# A helical minibinder on the surface of Ureaplasma NusB

The binder covered a largely helical surface of NusB, a transcription antitermination protein from Ureaplasma. That surface offered a patch of aromatic and other hydrophobic side chains, exposed backbone groups and a scattering of charges.

Target sequence: MKQVLSQRQKRIKLFQFIYSYIMYKVDHQRALDRAVEMFSEGLDWLPAAEYYLENQKTLVTEIQPYLKDGWIWERLPYAEQALMLAILSESKTLKTPKSIIINEAVEIIKDFCDLKSYKYINSVLDAILK

Starting binder: QDELWKEVEKLKKEIYKIFKEYKKVFPLDEDSDIYKLFIENIKHVLGFDPDDDDDDPPPYYYSDDPKELVKKLKKQKPLLLDALDFALEQQR

Modelled complex:
Amino acid sequence: MKQVLSQRQKRIKLFQFIYSYIMYKVDHQRALDRAVEMFSEGLDWLPAAEYYLENQKTLVTEIQPYLKDGWIWERLPYAEQALMLAILSESKTLKTPKSIIINEAVEIIKDFCDLKSYKYINSVLDAILK
Amino acid sequence: QDELWKEVEKLKKEIYKIFKEYKKVFPLDEDSDIYKLFIENIKHVLGFDPDDDDDDPPPYYYSDDPKELVKKLKKQKPLLLDALDFALEQQR
Repeated sequence: MKQVLSQRQKRIKLFQFIYSYIMYKVDHQRALDRAVEMFSEGLDWLPAAEYYLENQKTLVTEIQPYLKDGWIWERLPYAEQALMLAILSESKTLKTPKSIIINEAVEIIKDFCDLKSYKYINSVLDAILK
Repeated sequence: QDELWKEVEKLKKEIYKIFKEYKKVFPLDEDSDIYKLFIENIKHVLGFDPDDDDDDPPPYYYSDDPKELVKKLKKQKPLLLDALDFALEQQR
């Protein structure tokens, strides 16, 4: 019996997609093929994955000013990178309200990120989300 | 409490095995700067070095509470498995 995926489950899929891409980069077409497969039961979220693939450098440029002084994006833990990119991509494509998206990001931080980074990550997200 | 620490060690061993499988498909030279950066990122996420059997305490522990460590490591395991599965599909 097929289950309907929640927005939280699809958000976690986007996070996982970006995390895997950061860890093992493939060419654009292979990444697109994987996104189509991963989001086959969550097609409303496929545009967020596509947006990330097409705009990853721009997204990093938008985040960079809100990192701590002297911090280099590439030195951030991959899970923190994937979280910020997933959240910003969702915001750009799905228009999830900011209060909802920040609350949902907290749950991903608890599971996948260093909890000591909680205030820092939330500060960056609050600054980059509209 | 000792049972929770045993569960932490079991989960760390399982993640270590996943990481070793992932290394088989990762093309980077272990002496390269890119590989070293990758390992630093994994250590930061896991809270331990999956490539090192050194007795020294790991520098990236994120909790002294074994209940929280078990919860977090159970989430980390499928994340690494998904990444490995993707990499293996690209080899086919």

All structures and binding effects described here were predicted by computer, not measured in experiments.

The binder's third helix lay across NusB F112, Y19 and Y24, while its second helix met NusB P77 and Y78. Each variant was compared with the template, the best design up to that point, and its mutations were dropped unless stated otherwise. Mutations always refer to the binder.

## The third helix and its neighbors

P27Q/Q76T was expected to hurt binding. No reliable pose emerged. Binder Q76 had hydrogen-bonded to the backbone of NusB F112, which a shorter threonine might not reach. P27 had no steady contact, though replacing a proline could also have loosened its loop.

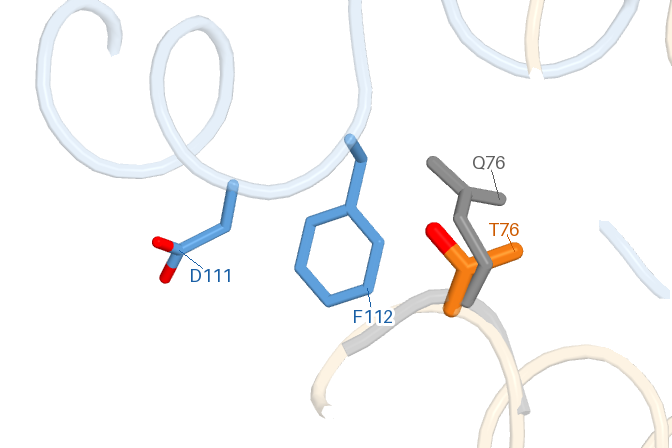
Q76T near NusB D111 and F112, with the old side chain gray, the new one orange and target residues blue, as in every close-up. Each close-up shows one of several predicted models, with close polar atoms joined by dashes; a bond that most other predictions lack is treated as absent in the text.

F38A/Y62D left predicted binding about the same. Both aromatic residues had only grazed the target. The new alanine packed against NusB Y78, and the aspartate against NusB L115, although close to the like-charged D114.

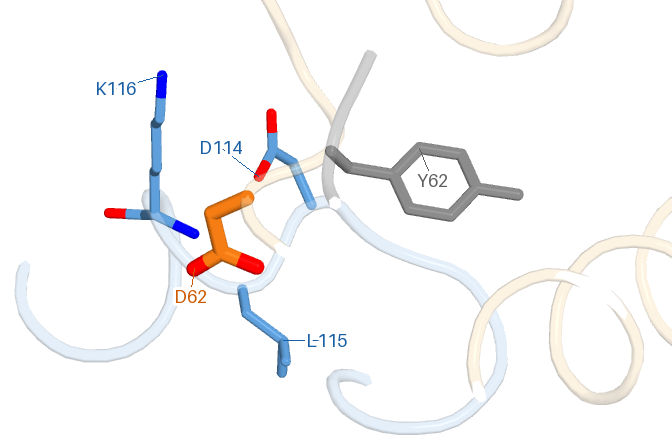
Y62D beside NusB D114, L115 and K116.

With I42A/A87K, binding was expected to suffer. The complex could not be modelled with confidence. Binder A87 had rested on NusB Y24, where a charge might fit poorly, but shrinking I42, which scarcely met the target, could have disturbed the binder's own packing.

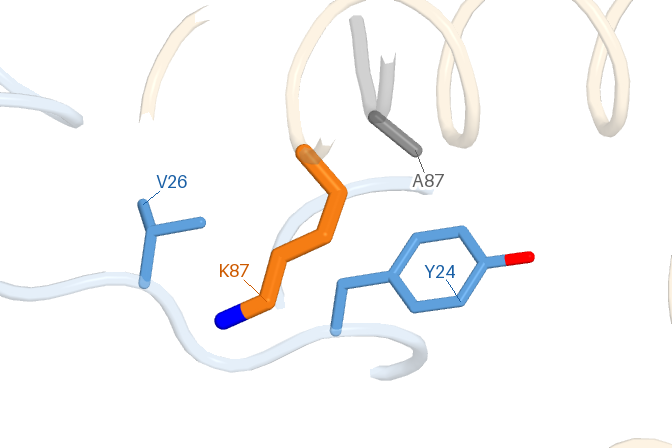
A87K near NusB Y24 and V26.

F38H/I42M was expected to make little difference. The histidine formed a backbone hydrogen bond with NusB Y78, the methionine found no steady partner, and binder N41 gained a hydrogen bond to NusB Y19. Added contacts alone did not ensure a better prediction.

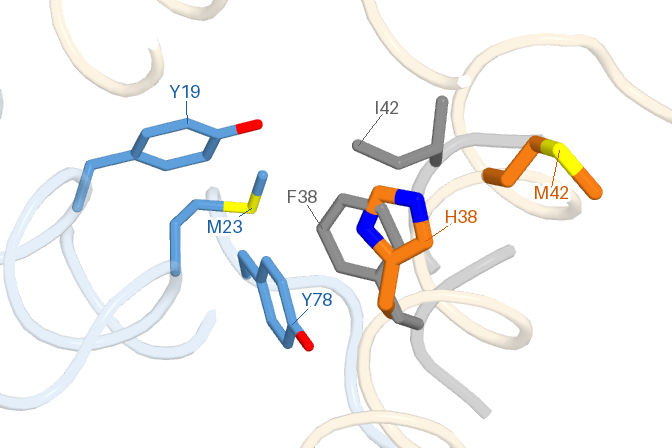
F38H and I42M with NusB Y19, M23 and Y78.

I34K/K75G was expected to help greatly, and it became the template. Position 34 had no steady contact before or after, while glycine gave up the lysine's packing on NusB D111 and F112 and its salt bridge to D111. Elsewhere, binder F38 and H44 gained hydrogen bonds to NusB Y78 and R75, and binder E68 packed on NusB L115. Removing a long side chain may have let the helices settle differently, although neither mutation was tested alone.

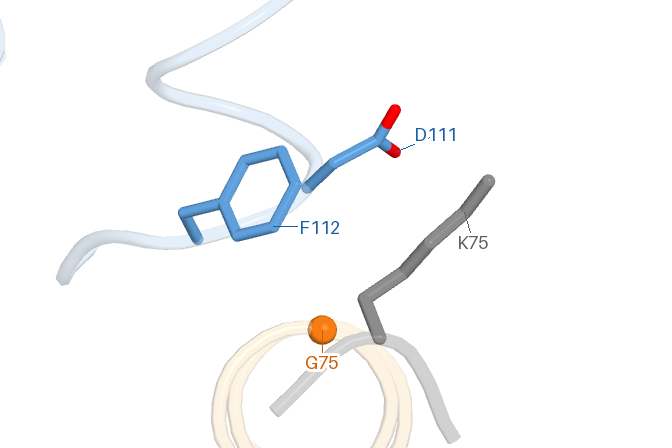
K75G opposite NusB D111 and F112.

## The loops and the target's 110s segment

P59K/Q90A was expected to hurt. Binder P59 had packed on NusB R75, whereas lysine, sharing the arginine's charge, made no steady contact. Alanine at 90 kept NusB Y24 and gained a backbone hydrogen bond to R30, but lost V26. The salt bridge from binder K72 to NusB D114 also disappeared.

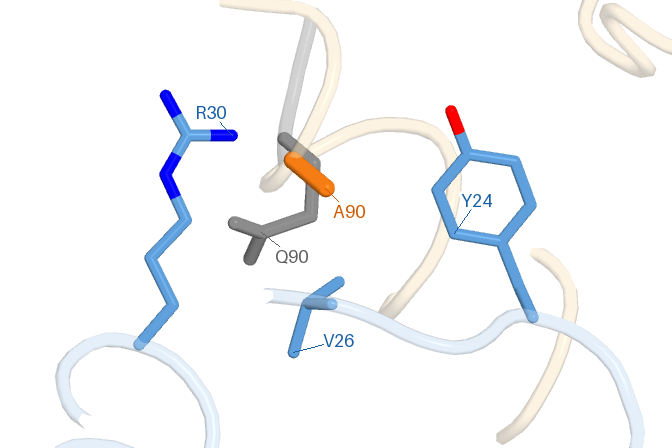
Q90A with NusB Y24, V26 and R30.

For H44I/G75W, the expected harm was large. No dependable pose was found. Isoleucine could not reproduce the histidine's hydrogen bond to the backbone of NusB R75, and tryptophan may have crowded NusB D111 and F112.

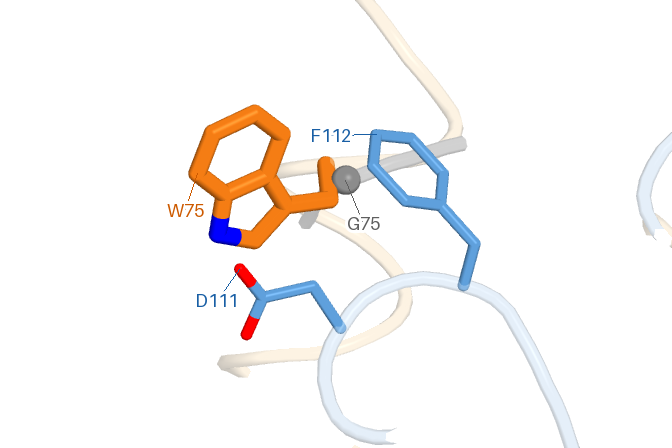
G75W near NusB D111 and F112.

Y22F/K72R was also expected to hurt binding. Phenylalanine still packed on NusB M23 and added Y24. Binder K72 had lain against NusB C113 and D114, forming a salt bridge with the latter, but arginine only brushed D114. Keeping the charge had not kept the interaction.

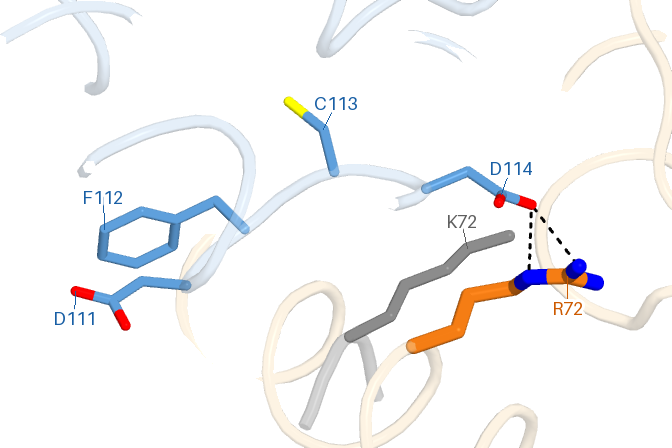
K72R beside NusB D111, F112, C113 and D114.

F26L/K72E was expected to hurt badly. Leucine lost the phenylalanine's packing on NusB Y24, and the pose shifted. Glutamate at 72 lay against NusB P77 and near the acidic E80 and D114, plausibly trading attraction for repulsion.

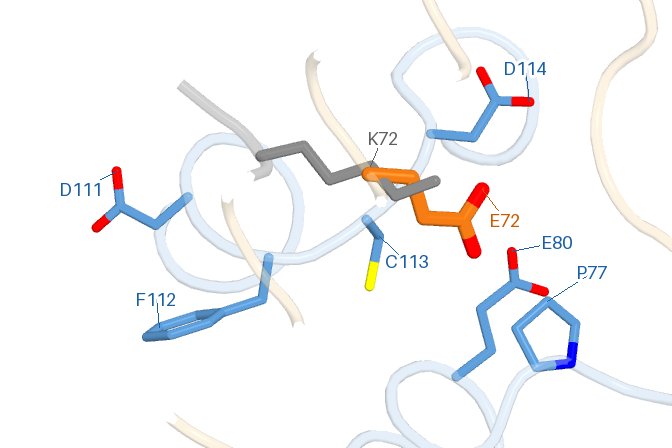
K72E with NusB P77, E80 and D111 through D114.

Y61E/A83I brought a large expected loss. Glutamate gave up the tyrosine's contact with NusB K116. Isoleucine touched the same NusB residues as alanine had, Y19, S20 and M23, but its bulk may have displaced the helix, since binder D82 lost its hydrogen bond to NusB S20.

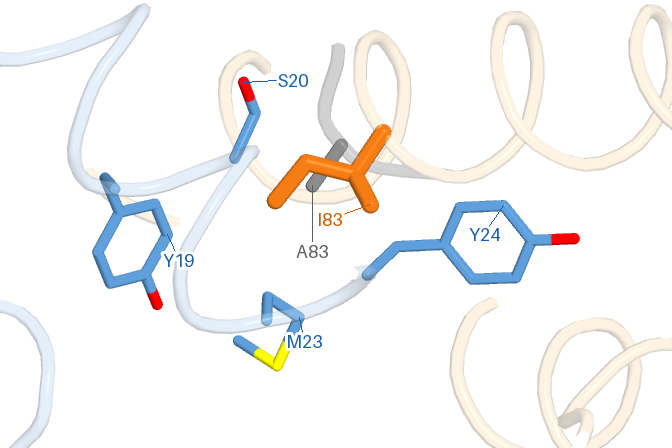
A83I against NusB Y19, S20, M23 and Y24.

## The second helix and the aromatic patch

F38Y/E68F was expected neither to help nor to hurt. Tyrosine preserved the packing on NusB M23 and the backbone hydrogen bond to Y78. Phenylalanine at 68 rested on NusB L115, as glutamate had, so a more hydrophobic side chain offered no evident advantage.

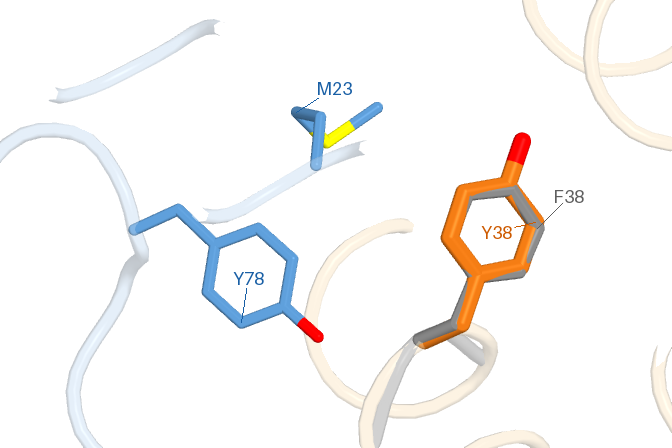
F38Y beside NusB M23 and Y78.

N41E/A87I was expected to help, and both mutations were carried forward as the new template. Glutamate kept the asparagine's packing and hydrogen bond at NusB Y78 and added a hydrogen bond to Y19. Isoleucine, like alanine, packed on NusB Y24, but offered the ring more nonpolar surface. Either change could have contributed.

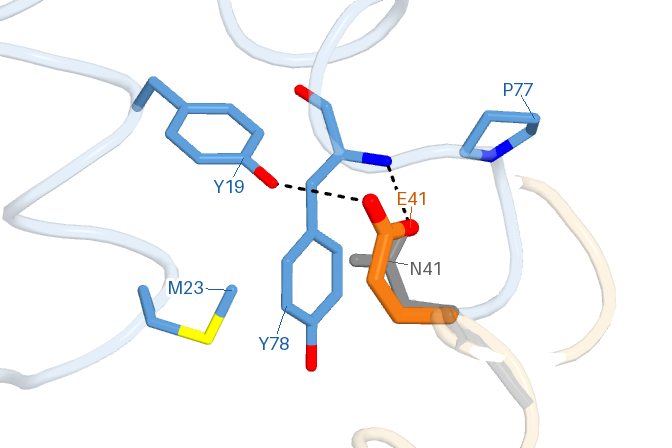
N41E among NusB Y19, M23, P77 and Y78.

F38M/I87Y was expected to hurt severely. Methionine lost the contact with NusB M23, while tyrosine still packed on Y24. Farther away, binder Y60 lost NusB R75 and binder Y61 lost NusB W71 and K116. Position 38 had tolerated other replacements, casting some suspicion on the bulky tyrosine.

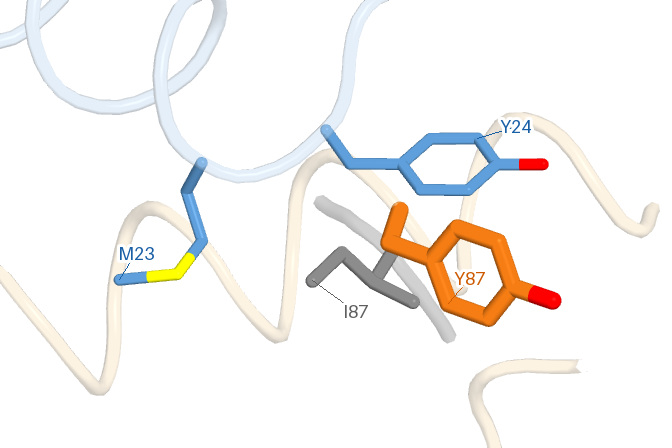
I87Y next to NusB M23 and Y24.

The expected effect of E41I/G75Q was strongly harmful. Isoleucine packed on NusB M23 and Y78 but could not make the glutamate's hydrogen bonds. Glutamine contacted NusB D111, F112 and C113, yet the pose shifted and binder L37 left NusB E74 and R75. Filling the space at 75 may have come at the expense of the wider fit.

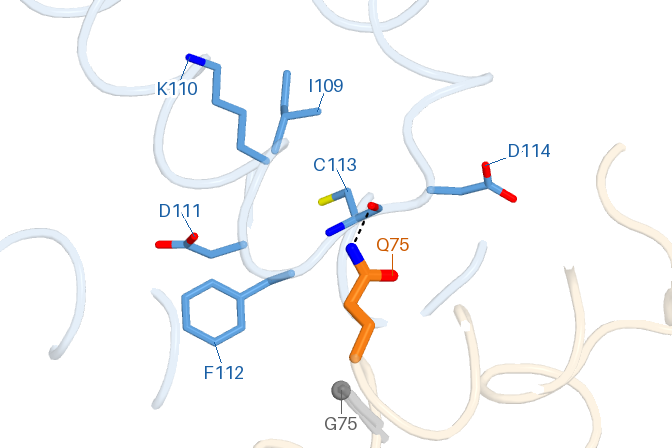
G75Q near NusB I109 through D114, with the old binder laid onto the new pose.

## Around the target's W71 to Y78 stretch

Y61E/K71R left expected binding essentially unchanged. Binder Y61 had hydrogen-bonded to NusB K68 and packed on W71, K116, S117 and Y120, of which glutamate kept only K116. Arginine gained a salt bridge to NusB D111 and may have compensated. This made A83I the likelier cause of the earlier loss with Y61E, although the template differed.

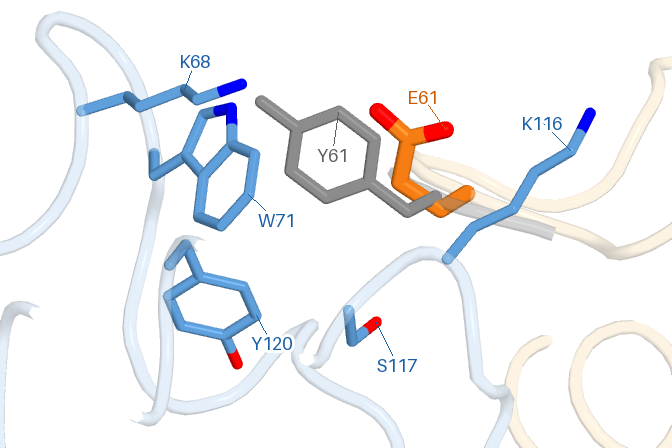
Y61E with NusB K68, W71, K116, S117 and Y120.

L37K/P57D was expected to hurt. Leucine had packed on NusB E74 and R75, whereas lysine merely grazed Y78. The aspartate, replacing a proline with no steady contact, hardly reached NusB R75, and binder E40 lost its salt bridge to that arginine.

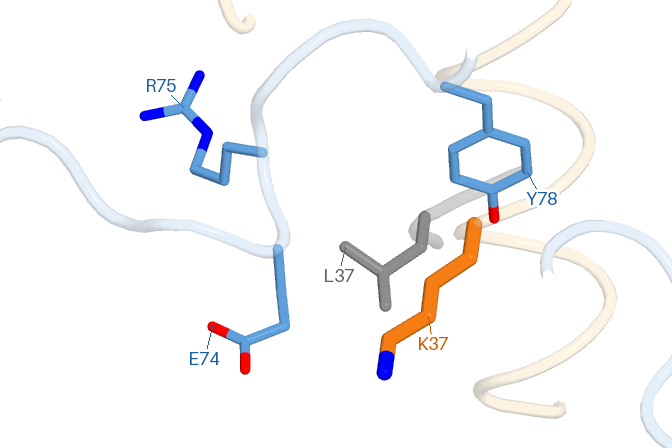
L37K near NusB E74, R75 and Y78.

With Y22F/H44Y, binding was expected to suffer greatly. Position 22 still packed on NusB M23. Tyrosine at 44 kept NusB P77 and reached D114, but lacked the histidine's hydrogen bond to the backbone of R75. That loss was a plausible cause, though Y22F had also appeared in an earlier unfavorable variant.

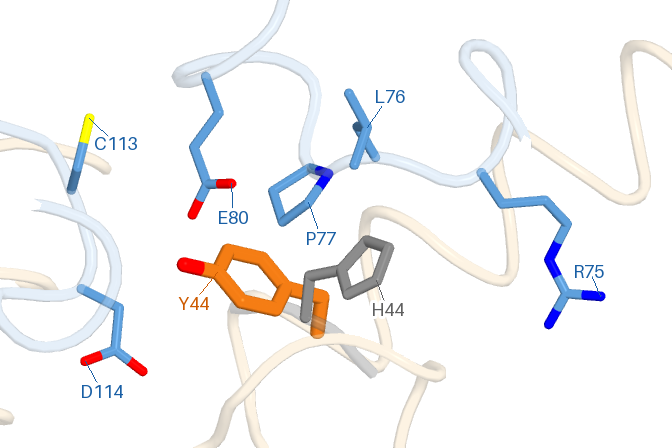
H44Y with NusB R75, L76, P77, E80, C113 and D114.

E41Q/L80A had no clear expected effect. Glutamine lost the hydrogen bond to NusB Y19 but bonded to the backbones of L76 and Y78. Alanine gave up most of the leucine's packing on NusB Y19. Neither interaction with that tyrosine seemed indispensable.

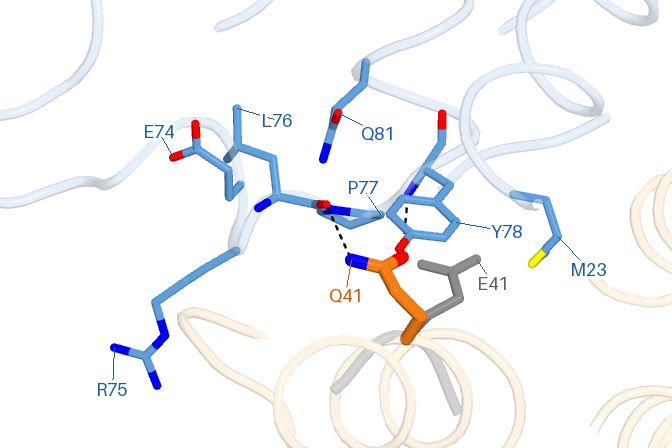
E41Q with NusB M23, E74 through Y78, and Q81.

## The whole interface

The best design carried I34K/N41E/K75G/A87I. It had a confidently modelled interface and was expected to bind far better than the starting binder.

Final binder: QDELWKEVEKLKKEIYKIFKEYKKVFPLDEDSDKYKLFIEEIKHVLGFDPDDDDDDPPPYYYSDDPKELVKKLKGQKPLLLDALDFILEQQR

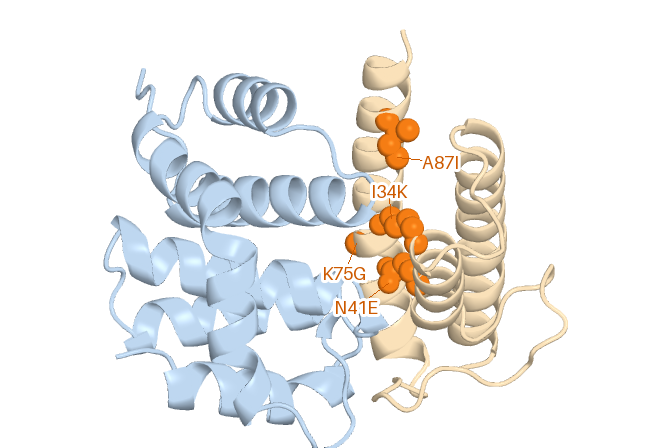
The final complex, with NusB pale blue, the binder pale orange and the side chains that differ from the start as orange spheres.

Because mutations came in pairs, preferences at single positions remained inferences. On the hydrophobic patch, the predictions favored retaining binder F26 and a medium-sized nonpolar residue at 87 against NusB Y24, with a small alanine at 83 against Y19 and S20. Binder L79, never varied, covered NusB F15, Q16 and Y19, and binder Y22 lay on NusB M23.

Along the target's exposed backbone, they favored polar partners: glutamate or glutamine at binder 41 for NusB Y78, histidine at 44 for NusB R75 and glutamine at 76 for NusB F112. Leucine at 37 suited the stems of NusB E74 and R75, lysine at 72 paired with NusB D114, and glycine at 75 left room beside NusB D111 and F112. Binder positions 38, 62, 68 and 80 appeared more forgiving.

The predictions argued against bulk at binder 75 and 83, lysine or tyrosine at 87, an acid at 72, and side chains at 41 or 44 that abandoned their hydrogen bonds to the target's backbone.